An arginine stood out on one strand of the target, bacterial 3-hydroxydecanoyl-[acyl-carrier-protein] dehydratase, placing a positive charge beside a patch of nonpolar side chains. A 68-residue minibinder was varied against this surface. All structures here were computed, so every effect on binding is a prediction rather than a measurement.

Target sequence: MFGPGNAQLPVSNMLMLDRITKITDDSGKYSKGEIIGELDINPDLWFFQCHFPGDPVMPGCLGLDAMWQMVGFFLAWIGNPGHGRALGVGEVKFTGQVLPSAKKITYRIDMRRVISRKLVLGVADGSVELDGREIYLAKNLQVGLFTSTDHF

Starting binder: MKVRKYYSPNIDVTYIFVYDPETGDARVFVKFEDDGFTVEIPLNDILKDPGVFDDEEKFRAFVEAIVQ

A model of the two together, with the target as the first chain:
Amino acid sequence: MFGPGNAQLPVSNMLMLDRITKITDDSGKYSKGEIIGELDINPDLWFFQCHFPGDPVMPGCLGLDAMWQMVGFFLAWIGNPGHGRALGVGEVKFTGQVLPSAKKITYRIDMRRVISRKLVLGVADGSVELDGREIYLAKNLQVGLFTSTDHF
Amino acid sequence: MKVRKYYSPNIDVTYIFVYDPETGDARVFVKFEDDGFTVEIPLNDILKDPGVFDDEEKFRAFVEAIVQ
Repeated sequence: MFGPGNAQLPVSNMLMLDRITKITDDSGKYSKGEIIGELDINPDLWFFQCHFPGDPVMPGCLGLDAMWQMVGFFLAWIGNPGHGRALGVGEVKFTGQVLPSAKKITYRIDMRRVISRKLVLGVADGSVELDGREIYLAKNLQVGLFTSTDHF
Repeated sequence: MKVRKYYSPNIDVTYIFVYDPETGDARVFVKFEDDGFTVEIPLNDILKDPGVFDDEEKFRAFVEAIVQ
């Protein structure tokens, strides 16, 4: 699916990412890794039907969840086993909306810290862009990988 | 409130285990020693994967000490 380590992303309605267009372990703002992904937008996406009737807008929390998913995917992609857990985020700002008329959003993740030993932990900054404008910003996204079923 | 710390020299972080005897709740944090940035890790995930402490014997001793 997405690189080494049997990377795992959610399925079905929780998958808020259509493709990864860049993934590296040595580029990005902090030279510790970068992931870029995209989601195609159309009015038939499930969340427009329920959030909210008569006023459809993508919930900001789905974009935040996608950014956590991408950090977890990076940790698996560099070769770590385990299942991802979102551990926290330092700051999140939502300064624009994704409406049904949008075409595509772009997620950008810059890894700040990567521990890839028995402890697998990533800290990253993320953004969501629409039409070249940053509409979501997340600082210090925190994700760990845990292998509890395989190590007892 | 009881607090126990375990420094891992291999990855330069300190695990901080916090136990609240009034509620019985326990929390674990990972502190990056280079700048003090701290991340909370769910206790259940740590207990299910004791290898994250780099030394399973030290992990078990750490857990046993906090419950006393």

Each variant was built on, and compared with, the parent sequence, meaning the best design up to that point.

## Variant 1: I11L+T38F

Binder loop residue I11 rested against target I115, R117 and L119, while T38, on the binder's fourth strand, had no steady partner. I11L+T38F ranked worse and was dropped. No reliable bound arrangement emerged, and the effects of the two changes could not be separated.

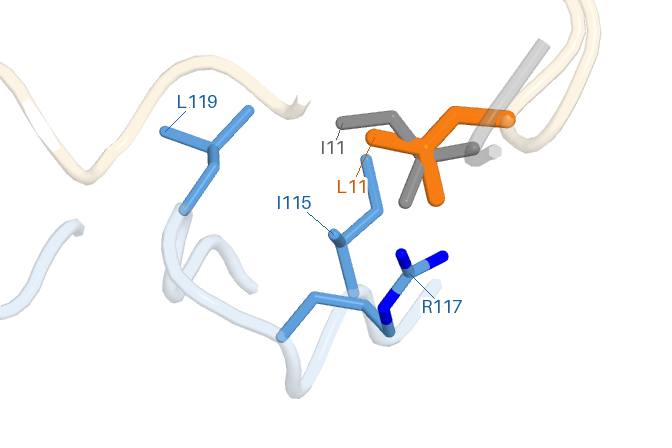
I11L near target I115, R117 and L119, with the old side chain gray, the new one orange and target residues blue. Throughout, dashed lines are the polar contacts of just the one model drawn; only those that persist from model to model count as bonds in the text.

## Variant 2: F37K

F37K replaced a fourth-strand ring that lay against target V123, N140 and Q142. By the model, this variant was less likely to bind. Its placement was uncertain, but a flexible, charged lysine was probably a poor substitute for a broad nonpolar surface.

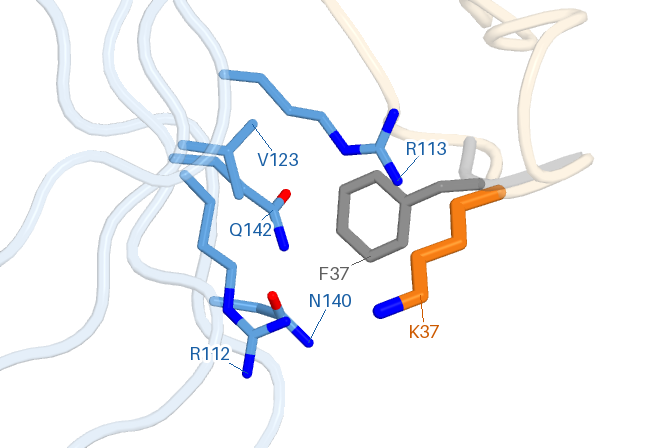
F37K laid onto the parent's pose, with target R112, R113, V123, N140 and Q142.

## Variant 3: D35Q

Binder loop residue D35 formed a salt bridge with target R113, the arginine beside the nonpolar patch. D35Q was computed to be unfavorable, and gave no dependable pose. Glutamine can hydrogen bond but is neutral, suggesting that the charge mattered.

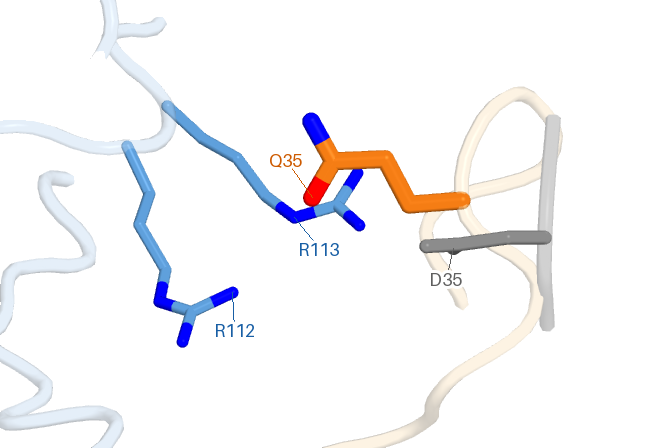
D35Q laid onto the parent's pose, with target R112 and R113.

## Variant 4: I11Y

I11Y put an aromatic ring where isoleucine had touched target I115, R117 and L119. It ranked better and became the parent sequence.

Y11 lay against target V114, I115 and R117 and hydrogen bonded to the backbone of S116. The binder also shifted: its V30 moved from target L119 to L121, I41 reached target L121 and P42 reached target F146, while V39 left target L87 and D45 lost its salt bridge to target R85. Tyrosine's pairing of a packing surface with a hydroxyl, which isoleucine and leucine lack, may explain the gain, though the shift could have contributed.

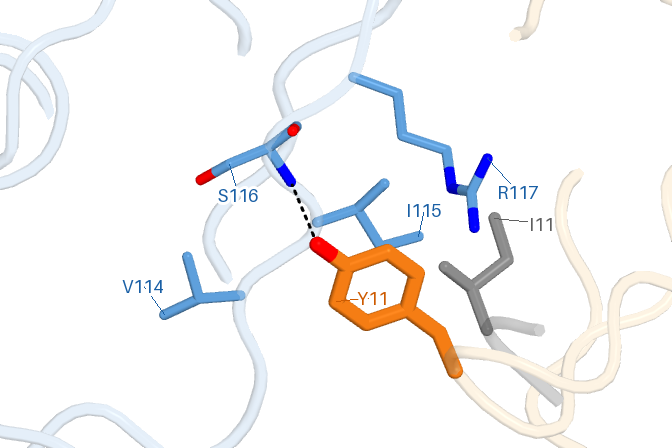
I11Y with the old binder laid onto the new pose, beside target V114, I115, S116 and R117.

## Variant 5: F32Q+F37N

F32Q+F37N exchanged two binder rings for amides. F32, on the third strand, had covered target R113, I115 and L121, and F37 had met target V123, N140 and Q142. The variant ranked far worse and could not be placed reliably. Lost nonpolar packing was the likely cause, with each change's share unresolved.

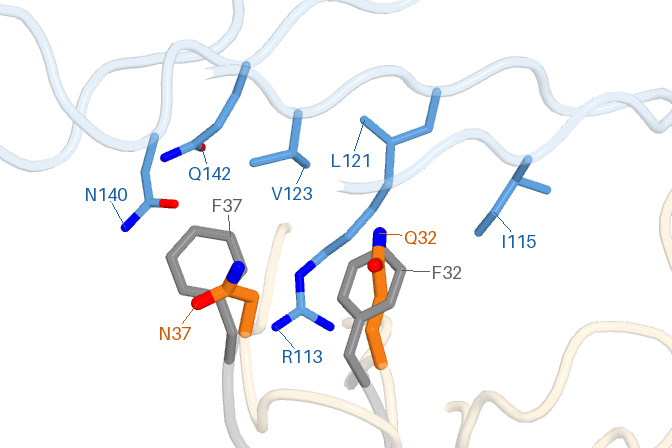
F32Q+F37N laid onto the parent's pose, with target R113, I115, L121, V123, N140 and Q142.

## Variant 6: D35M

D35M substituted a nonpolar side chain for an aspartate paired with target R113. The model judged it far less likely to bind and found no convincing pose. Polar and nonpolar neutral replacements had now both fared poorly, pointing to a need for the negative charge.

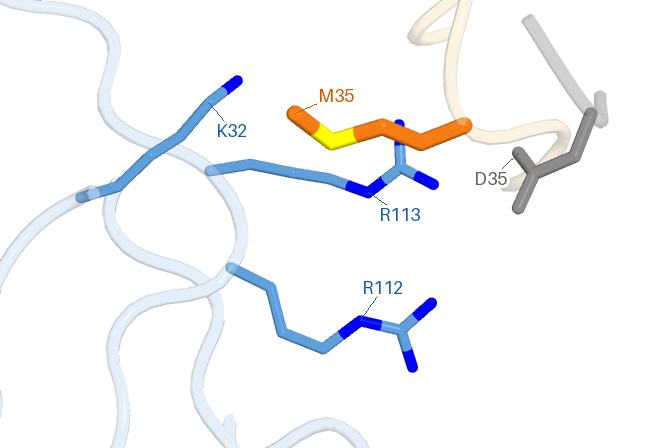
D35M laid onto the parent's pose, with target K32, R112 and R113.

## Variant 7: N10E+I66V

Binder loop residue N10 leaned on target R117, while I66, in the binder's second helix, only grazed target K118 and L119. N10E+I66V was computed to be favorable, and both changes were carried forward. E10 formed a salt bridge with R117, while V66 kept the same faint contacts. The charge pair was the more obvious explanation, but neither change was tested alone.

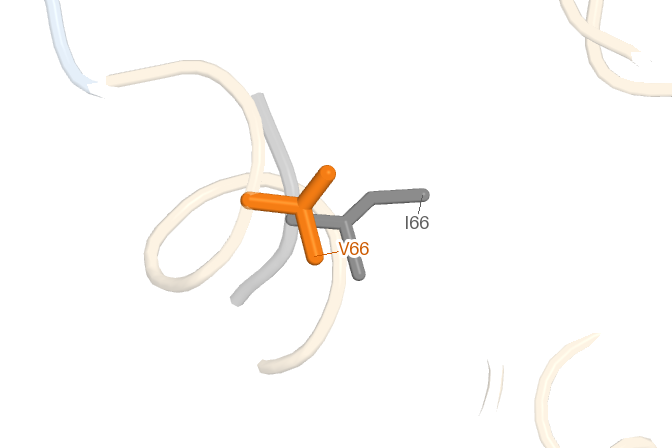
I66V, with no target residue close enough to be drawn.

## Variant 8: V67Q

V67Q altered a second-helix valine that sat against target L119. It ranked worse. Q67 merely brushed target R117, and a backbone hydrogen bond between binder E64 and target K118 disappeared. The target leucine probably favored a nonpolar neighbor.

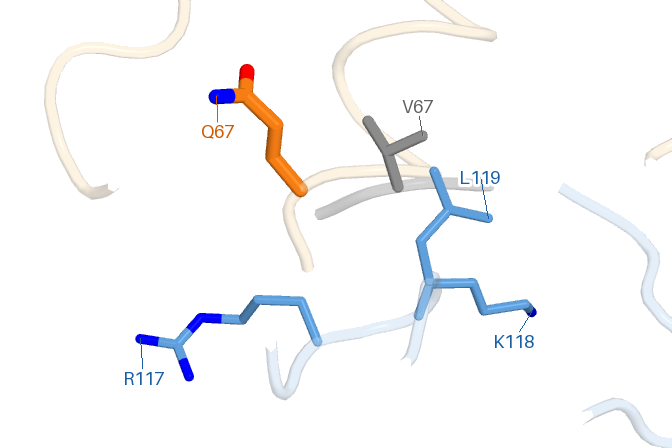
V67Q with target R117, K118 and L119.

## Variant 9: Y11E+V39I

Binder Y11 contacted target I115, R117 and the S116 backbone, and fourth-strand V39 touched target L121 and Q142. Y11E+V39I was less likely to bind, by the model. E11 made a salt bridge with target R113 instead, I39 kept only Q142, and binder F32 lost L121. The new charge pair apparently did not repay the lost packing and hydrogen bond, although either change could have been responsible.

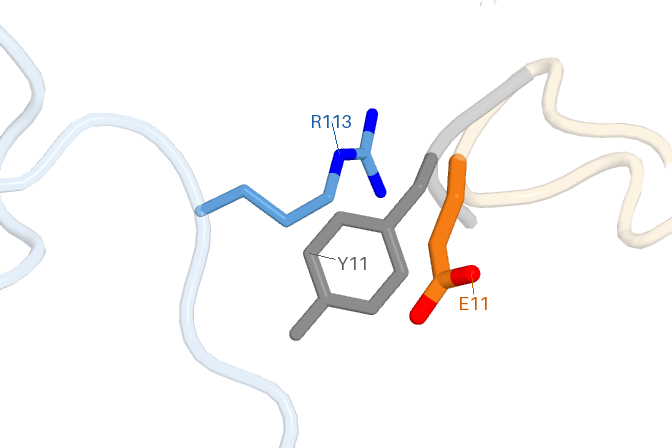
Y11E with the old binder laid onto the new pose, beside target R113.

## Variant 10: F32A

F32A cut the ring spanning target R113, I115 and L121 down to a methyl group. This was computed to be strongly unfavorable, leaving no trustworthy pose. As a single change, it implicated F32 as an anchor, presumably because alanine was too small to cover the patch.

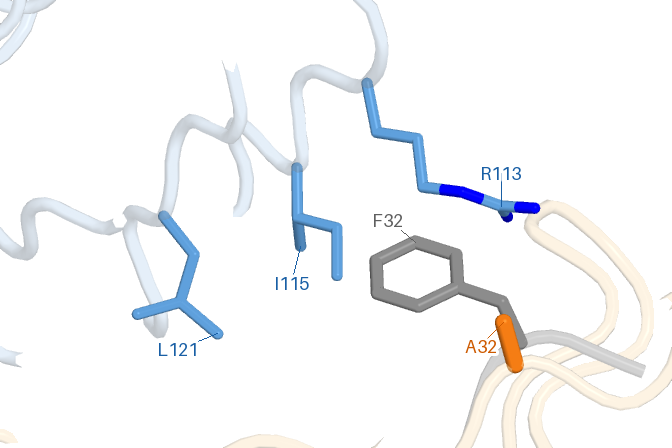
F32A with target R113, I115 and L121.

## Variant 11: D34E

Binder loop residue D34 also formed a salt bridge with target R113. D34E ranked about the same and was not adopted. The longer E34 had no persistent target contact, so this particular bridge seemed dispensable, at least while the charge remained.

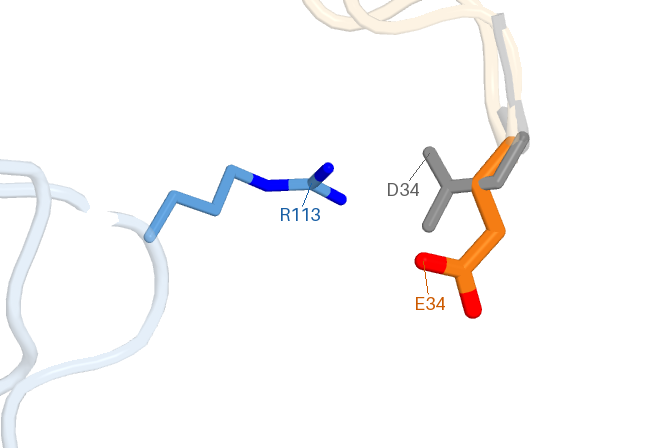
D34E with target R113.

## Variant 12: A65S

A65S added a hydroxyl to a second-helix residue that scarcely reached target K118. The change was computed to be roughly neutral, and the parent sequence stayed. S65 made the same marginal contact, probably too peripheral to matter.

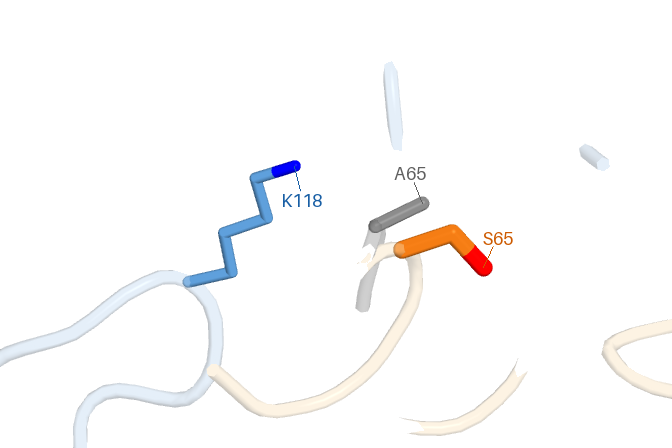
A65S with target K118.

## Variant 13: P42D

In the parent sequence, fourth-strand P42 rested on target F152. P42D ranked worse. D42 only skimmed target R85, and the binder shifted. Its D45 and D49 gained salt bridges to target R85 and R117, respectively, but its V13 left target I115, I41 left target F146, and E64 lost the backbone hydrogen bond with target K118. The added charge pairs seemingly failed to offset those losses.

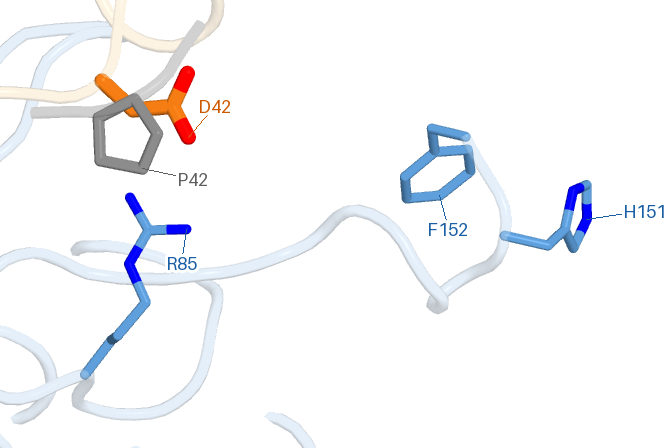
P42D with target R85, H151 and F152.

## Variant 14: D34Y

D34Y placed a neutral ring where aspartate had paired with target R113. It was computed to be unfavorable. Y34 found no steady partner. Because glutamate had lost the same bridge without penalty, the cost may have come from removing the negative charge or adding bulk to the loop.

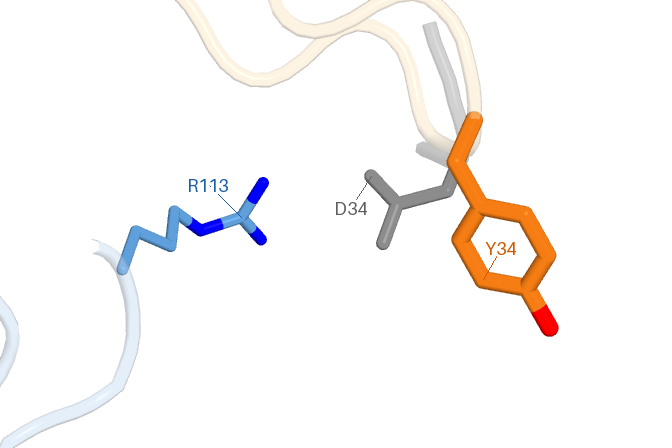
D34Y with target R113.

## Variant 15: E40M

E40M replaced a fourth-strand glutamate that lightly touched target L87. By the model, the variant was more likely to bind, and it became the parent sequence.

M40 still hardly reached L87. Elsewhere, binder D45 gained contact with target T149 and a hydrogen bond to the D150 backbone, despite nearing that residue's like charge, while binder E64 lost its backbone hydrogen bond with target K118. Removing a charge near leucine may have helped, but the local contacts did not explain the result.

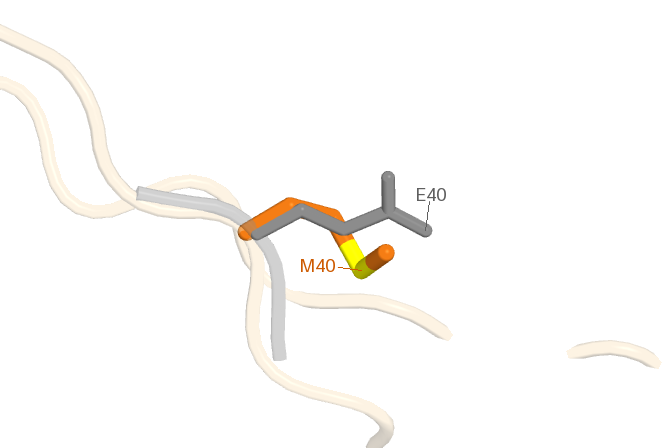
E40M, with no target residue close enough to be drawn.

## Variant 16: V30L+Q68D

Binder V30, on the third strand, sat against target L121, and the binder's terminal Q68 grazed target R117. V30L+Q68D ranked worse. L30 made only faint contact with target I115 and L121, as did D68 with target R117 and K118. Binder Y11 gained a hydrogen bond to R117, binder I46 and V66 replaced I41 against target L119, and binder D45 drew away from target D150. Leucine may have fitted less well, but these mixed effects singled out neither change.

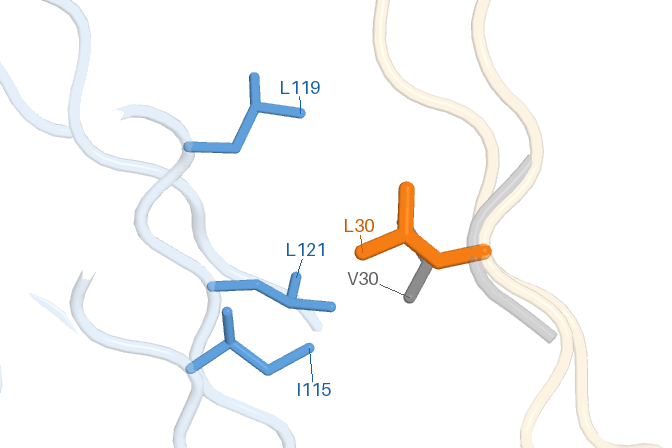
V30L with target I115, L119 and L121.

## The resulting design

The best design was variant 15, carrying N10E+I11Y+E40M+I66V. It ranked far better than the start, and its interface was predicted with confidence.

Final binder: MKVRKYYSPEYDVTYIFVYDPETGDARVFVKFEDDGFTVMIPLNDILKDPGVFDDEEKFRAFVEAVVQ

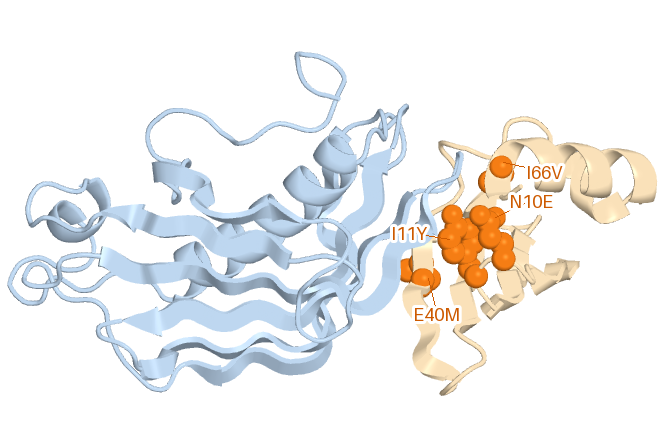
The whole final complex, with the target pale blue, the binder pale orange and side chains that differ from the start as orange spheres.

The predictions favored a nonpolar sheet face with aromatic anchors: binder F32 over target R113, I115 and L121, and binder F37 over target V123 and N140. Around them, binder V30, V39, I41, P42 and V67 covered target L119, L121, F146 and F152. Tyrosine suited binder position 11, where it could both pack and hydrogen bond to the target backbone.

At the edges, the model preferred acids facing arginines, most clearly binder D35 at target R113 and probably binder E10 at target R117. Binder position 34 accepted either acid, and position 40 favored methionine over glutamate. The changes to avoid, by these predictions, were shrinking the aromatic anchors or making them polar, removing the charge at 34 or 35, and trading nonpolar packing for polar side chains, even when new salt bridges formed.